# Side-chain preferences of a minibinder against the protease Prp

A helical methionine is the most distinctive residue of the site examined here on Prp, the ribosomal processing cysteine protease from Carnobacteriaceae. Its flexible, sulfur-containing side chain meets four residues on the third helix of a 73-residue minibinder. All structures are generated by computation, and all effects on binding are predicted from them rather than measured.

Target sequence: MIIAKFIENSKGLIYSFEITGHAGYAEAGEDIVCAAVSVLAIETVNSIDKMADHQMFVEEADNDGGYLFAQIKPNLSENQAQVTQILLKHLYLSLQDVATTYPDYVTIETI

Starting binder: SKFFQNLIDNAASPEATKEVVRKAERSFKRLGQYMIKEGSSEKVKQLGRDLIAFAEEQAAEMIAMVEEAARRQ

In silico complex, binder last:
Amino acid sequence: MIIAKFIENSKGLIYSFEITGHAGYAEAGEDIVCAAVSVLAIETVNSIDKMADHQMFVEEADNDGGYLFAQIKPNLSENQAQVTQILLKHLYLSLQDVATTYPDYVTIETI
Amino acid sequence: SKFFQNLIDNAASPEATKEVVRKAERSFKRLGQYMIKEGSSEKVKQLGRDLIAFAEEQAAEMIAMVEEAARRQ
Repeated sequence: MIIAKFIENSKGLIYSFEITGHAGYAEAGEDIVCAAVSVLAIETVNSIDKMADHQMFVEEADNDGGYLFAQIKPNLSENQAQVTQILLKHLYLSLQDVATTYPDYVTIETI
Repeated sequence: SKFFQNLIDNAASPEATKEVVRKAERSFKRLGQYMIKEGSSEKVKQLGRDLIAFAEEQAAEMIAMVEEAARRQ
């Protein structure tokens, strides 16, 4: 079971996300879902870097690739913050689509 | 990213993984196209064009990584 957690601040903006539960022992169907979640998350972080000039804080598991955490940096300009939220919201919606297609493999949580 | 590299090094189906990359590319490009069409300012429309270009660049790079990892197996 892949768990994607989105942490919101008091204004309802996405502050960070955490993805767990995609260890290297996945079944074939789970491999495709792990690929979808992983590609979307990494492309989002890279897009925020390029489009918002914003290198999020990223933490990854060194071993089997079972953990990814990303958090916004402090002191973003208004433009950086707007672009970052567009891309984080896109990630959230994209992962909801994956979870709808593969409900036995992915859970999306908002905290 | 170590996260993506571990995934592709252990992938059972490089072709399925590449199709996932292409689907993600299409999702980012749809967002960019929406921003071009519905953006309230030229700045937002230009951001949409830049996102489309970057989505294409990332997809090509990730597909190349998948193919290289498959050759090592």

Initially, binder Leu47, Asp50, Leu51 and Phe54 surround this methionine, target Met51. Binder helix 2 rests Phe28 against target Glu43, Thr44 and His90, while helix 1 sets Phe3 against target Tyr67 and its neighbours. Each mutant is a variant of the working design, the best binder so far, and is compared with it.

## p.Lys43Phe and p.Val44Ile

In terms of predicted binding, p.Lys43Phe with p.Val44Ile is an improvement over the starting binder. On helix 3, Lys43 only grazes target Asn79, whereas phenylalanine lies against Asn79 and Val83. Isoleucine reaches target Gln82, where valine had no lasting contact. The added nonpolar contact probably helps, and both mutations are carried forward.

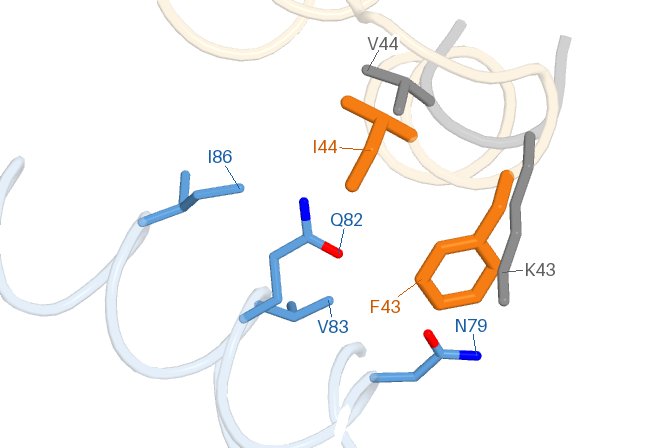
Mutations p.Lys43Phe and p.Val44Ile, with old side chains in gray, new ones in orange, and target Asn79, Gln82, Val83 and Ile86 in blue. These views use one predicted model apiece and draw its polar contacts as dashes; the text goes by what most predictions agree on, which may be fewer bonds.

## p.Val20Leu and p.Phe28Met

Two changes are made to helix 2, p.Val20Leu and p.Phe28Met, and predicted binding declines. Position 20 exchanges target Val39 for Ile32, and position 28 exchanges target Thr44 for Leu87. A flexible methionine may fit less snugly than the ring, although either mutation could be responsible. Neither is kept.

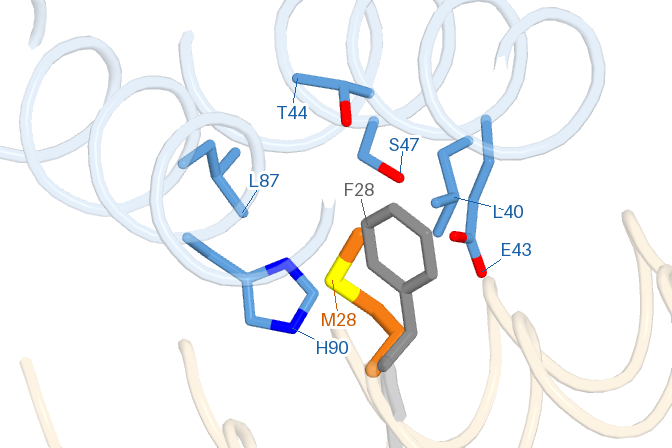
Mutation p.Phe28Met among target Glu43, Thr44, Leu87 and His90.

## p.Phe43Arg, p.Leu47Phe and p.Leu51Gln

Together, p.Phe43Arg, p.Leu47Phe and p.Leu51Gln are a large predicted loss for binding. Arg43 hydrogen-bonds to target Asn79 and Gln82 but leaves Val83. Phe47 loses target Met51, and Gln51 only skims the target Met51 and Leu87 side chains that leucine covered. The new polar bonds apparently cannot replace this hydrophobic packing, and the working design stands.

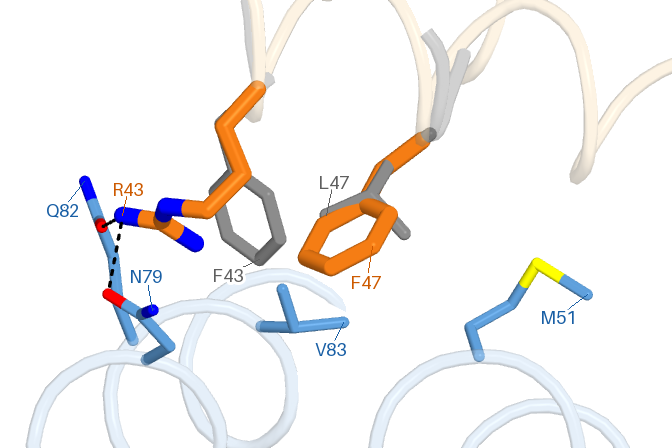
Mutations p.Phe43Arg and p.Leu47Phe beside target Met51, Asn79, Gln82 and Val83.

## p.Ser1Lys, p.Ile44Phe and p.Leu51Trp

For modelled binding, combining p.Ser1Lys, p.Ile44Phe and p.Leu51Trp is a long step backward. The original residues touch target Ile42 and Glu60 (Ser1), Gln82 (Ile44), and Met51 and Leu87 (Leu51). The larger replacements may crowd the interface, but this is conjecture because the mutant cannot be placed reliably. It is discarded.

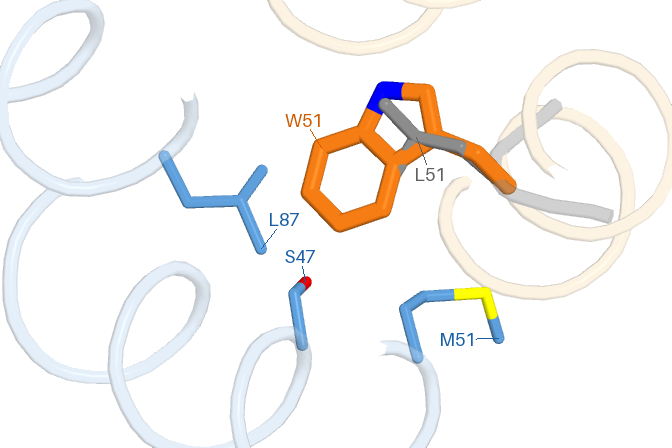
Mutation p.Leu51Trp with target Ser47, Met51 and Leu87.

## p.Ser1Arg, p.Ala24Lys and p.Ala59His

The binder receives p.Ser1Arg, p.Ala24Lys and p.Ala59His, and the computed outcome is a steep decline. Both alanines lightly touch target Glu43, so basic residues might seem suitable, yet there may be no room for them. With no dependable bound structure, the cause remains uncertain, and the mutant is dropped.

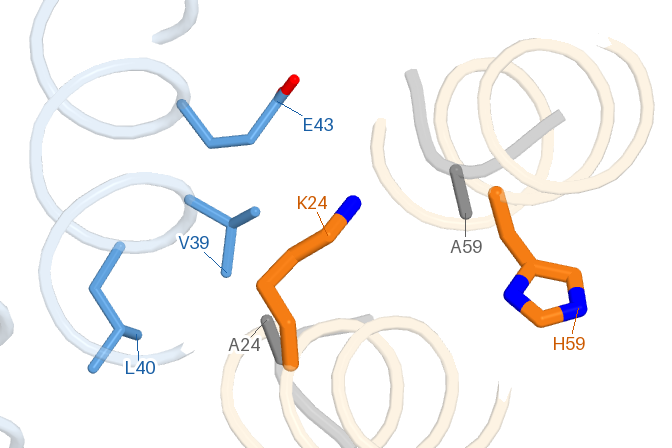
Mutations p.Ala24Lys and p.Ala59His with target Val39, Leu40 and Glu43.

## p.Phe3Gly, p.Thr17Gln and p.Asp50Met

The set p.Phe3Gly, p.Thr17Gln and p.Asp50Met is a predicted loss and is not retained. Gly3 makes a backbone hydrogen bond to target Glu60 but lacks the ring that lay against target Gly66 and Tyr67. That absence is the likeliest cause, since position 17 still has no stable contact and position 50 still meets target Met51.

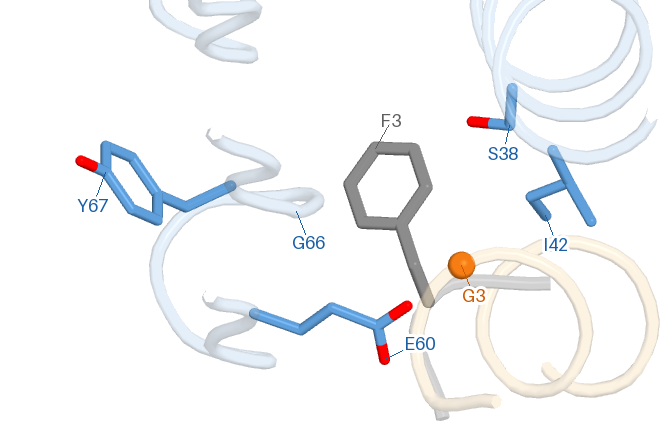
Mutation p.Phe3Gly near target Glu60, Gly66 and Tyr67.

## p.Ile44Asp, p.Ala59Tyr and p.Met62His

In expected binding, p.Ile44Asp with p.Ala59Tyr and p.Met62His is a step backward from the working design. Along helix 3, Asp44 nearly loses target Gln82, and Tyr59 finds no consistent partner. His62 hydrogen-bonds to target Glu43 but gives up methionine's contact with target Ile42. Lost packing may outweigh the polar gains, and none is kept.

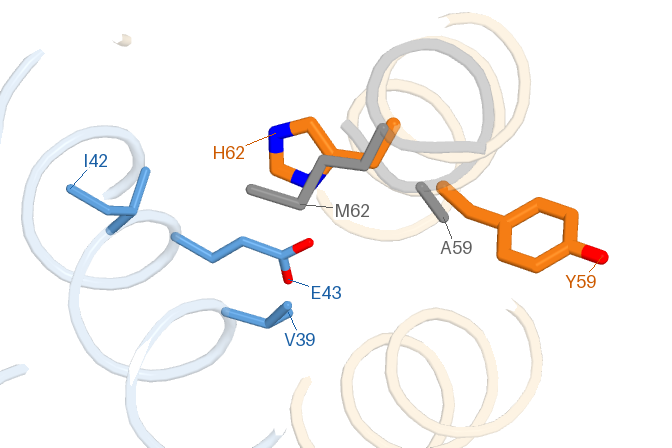
Mutations p.Met62His and p.Ala59Tyr with target Val39, Ile42 and Glu43.

## p.Leu7Tyr and p.Leu31Met

The mutations p.Leu7Tyr and p.Leu31Met are introduced, and predicted binding falls. On helix 1, Leu7 touches target Ala35, while tyrosine also reaches target Cys34 and bonds to the backbone of target Asp31. Met31 retains target Ile86 and His90. These contacts do not explain the decline, and the working design is unchanged.

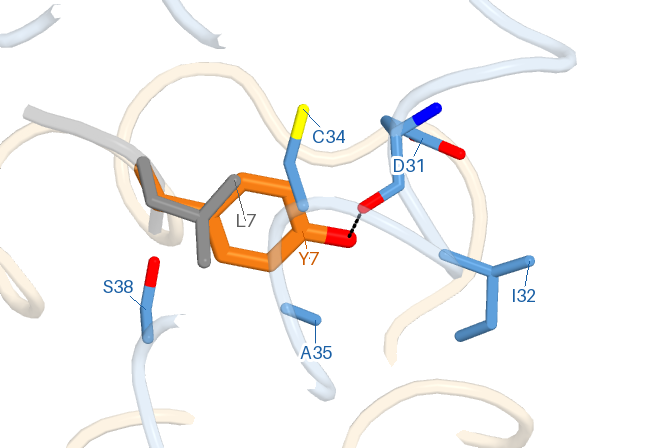
Mutation p.Leu7Tyr beside target Asp31, Cys34 and Ala35.

## p.Phe3Arg, p.Val20Phe and p.Gln58Glu

Jointly, p.Phe3Arg, p.Val20Phe and p.Gln58Glu are a large computed loss and are set aside. Arg3 trades aromatic packing for a hydrogen bond to target Ser38, and Phe20 gains target Ile32 but loses Ala35 and Val39. Glu58 forfeits glutamine's hydrogen bonds to target Asn46 and Ser47, and its charge may repel target Glu43.

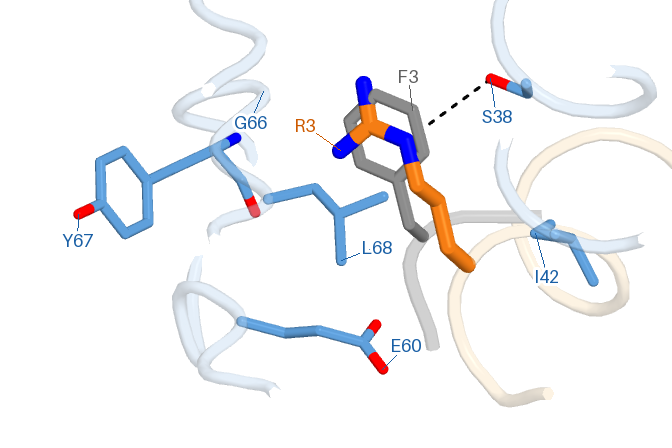
Mutation p.Phe3Arg among target Ser38, Glu60, Gly66 and Tyr67.

## p.Ala12His, p.Phe28Leu and p.Phe54Gly

In terms of predicted binding, the trio p.Ala12His, p.Phe28Leu and p.Phe54Gly falls far behind the working design, which stays. Loop residue His12 gains target Ala26, Ala28 and Asp31, but Leu28 loses target Thr44. Gly54 abandons target Asn46, Ser47, Lys50 and Met51, and its flexibility may also loosen helix 3.

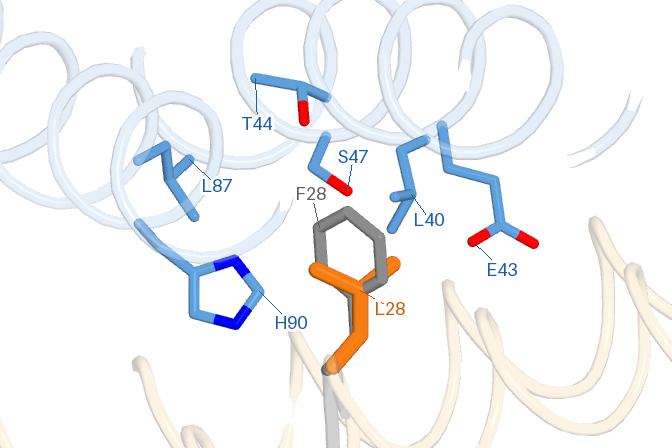
Mutation p.Phe28Leu near target Glu43, Thr44 and His90.

## p.Phe4Leu

A single mutation, p.Phe4Leu, is made to helix 1, and predicted binding is about the same. Leucine keeps target Ile42 while losing Val39, which suggests that a smaller hydrophobic side chain suffices here. The working design retains phenylalanine.

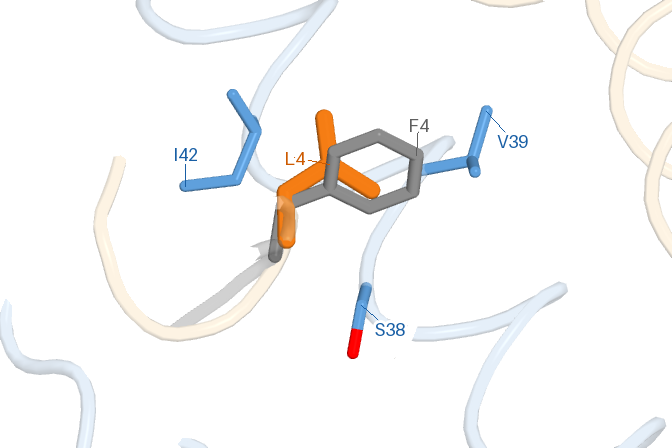
Mutation p.Phe4Leu beside target Ser38, Val39 and Ile42.

## p.Leu51Phe and p.Gln58Lys

The pair p.Leu51Phe and p.Gln58Lys is a large loss for modelled binding and is not adopted. Phe51 keeps target Met51 and Leu87 and adds Ser47. Lys58 loses glutamine's hydrogen bonds and scarcely meets target Glu43, despite their opposite charges. The missing amide, crowding by the ring, or both could be responsible.

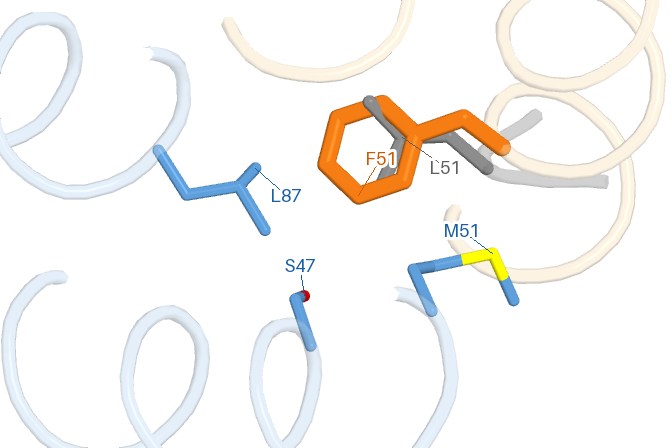
Mutation p.Leu51Phe with target Ser47, Met51 and Leu87.

## p.Leu47Val

In terms of predicted binding, p.Leu47Val is a large improvement over the working design and is carried forward. Valine touches the same target residues as leucine, Met51 and Val83. Elsewhere, binder Phe28 gains target Leu87, binder Ile44 gains target Ile86, and binder Ser40 hydrogen-bonds to target Gln82. The shorter side chain plausibly lets the surrounding binder settle closer to that target helix.

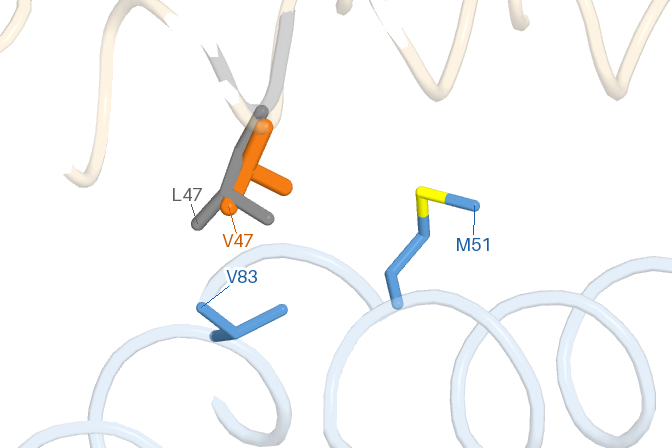
Mutation p.Leu47Val beside target Met51 and Val83.

## p.Ala12Arg, p.Ala16Tyr and p.Gln58His

The binder takes p.Ala12Arg, p.Ala16Tyr and p.Gln58His, and the expected outcome is weaker binding. Arg12 reaches target Ala26, but Tyr16 only brushes target Ile32, against which alanine fitted. His58 keeps the hydrogen bond to target Asn46 and loses that to Ser47. The rings may fit less well than the residues they replace, and the mutant is dropped.

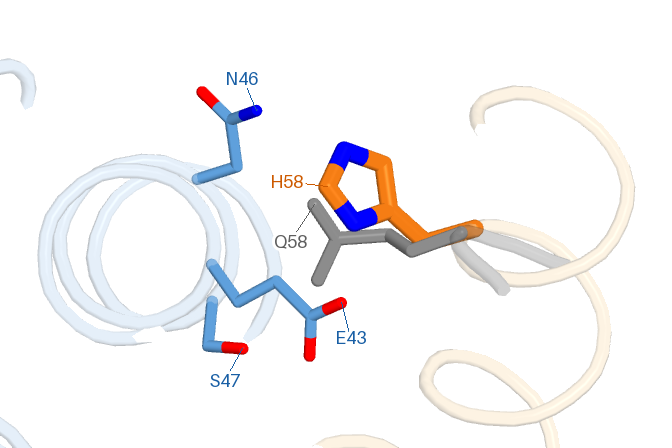
Mutation p.Gln58His near target Glu43, Asn46 and Ser47.

## p.Leu7Val and p.Met35Ile

Together, p.Leu7Val and p.Met35Ile are predicted to be roughly binding-neutral. Position 7 still meets target Cys34 and Ala35, and position 35, on helix 2, still meets target Ile86. Both sites seem to tolerate these conservative hydrophobic exchanges, but neither mutation is carried forward.

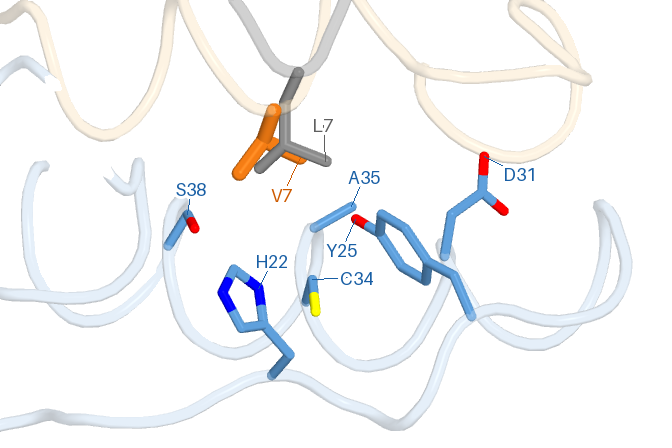
Mutation p.Leu7Val among target Asp31, Cys34, Ala35 and Ser38.

## p.Phe4Leu, p.Leu7Ala and p.Ala12Lys

For computed binding, p.Phe4Leu with p.Leu7Ala and p.Ala12Lys improves on the working design, and all three are kept. Leu4 adds target Ser38 to Val39 and Ile42, Ala7 largely withdraws from target Cys34 and Ala35, and Lys12 makes a backbone hydrogen bond to target Asp31. Binder Phe3 gains target Ile19, and binder Asn6 bonds to the backbone of target Asp64. Smaller side chains may let helix 1 reseat itself. Since p.Phe4Leu alone was neutral earlier, the gain probably involves its companions.

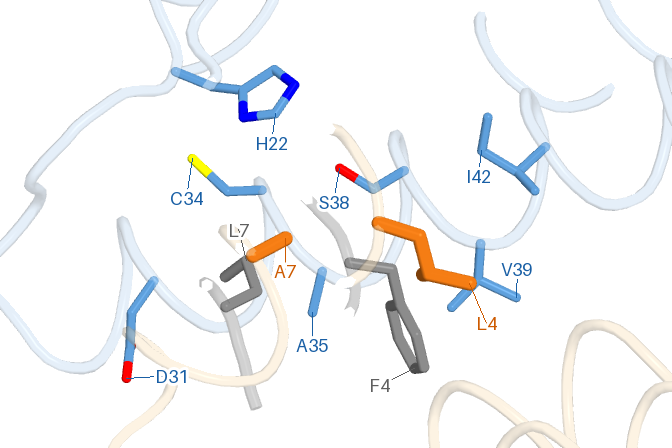
Mutations p.Leu7Ala and p.Phe4Leu with target Cys34, Ala35, Ser38, Val39 and Ile42.

## The resulting design and the preferences of Prp

The best design overall carries p.Phe4Leu, p.Leu7Ala, p.Ala12Lys, p.Lys43Phe, p.Val44Ile and p.Leu47Val. It is predicted to bind far better than the starting binder, and its interface is modelled with confidence.

Final sequence: SKFLQNAIDNAKSPEATKEVVRKAERSFKRLGQYMIKEGSSEFIKQVGRDLIAFAEEQAAEMIAMVEEAARRQ

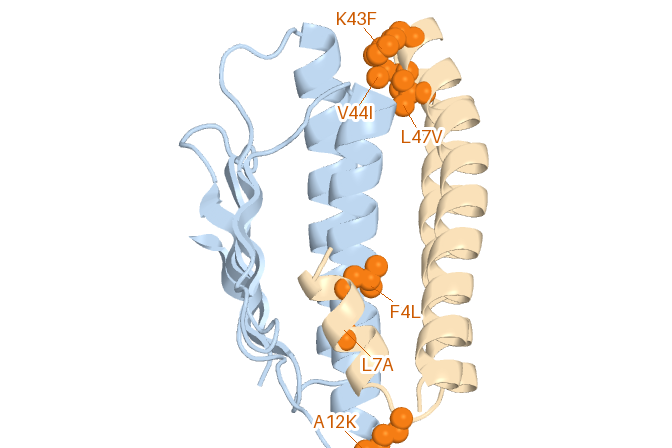
The final complex, with the target in pale blue, the binder in pale orange and side chains that differ from the start as orange spheres.

The predictions favor a closely fitted hydrophobic face on helix 3, set against target Met51, Val83, Ile86 and Leu87. Valine at binder position 47 has the clearest support, because it was tested alone. Binder Phe43 and Ile44 help as a pair, and Leu51 and Phe54 complete the face. Elsewhere on the binder, the predictions favor phenylalanine at 3 and 28, valine at 20, and a neutral glutamine at 58 bonded to target Asn46. Leucine suffices at 4, and alanine at 7 does well alongside it and Lys12.

The predictions disfavor polar or aromatic residues at binder position 51, charge at 58, removal of the rings at 3, 28 and 54, and bulky replacements for the alanines at 16, 24 and 59, although each of these cautions rests on combined mutations. Extra hydrogen bonds do not rescue the mutants that give up this packing, so the designs predicted to suit Prp keep their aromatic anchors and surround them with compact side chains.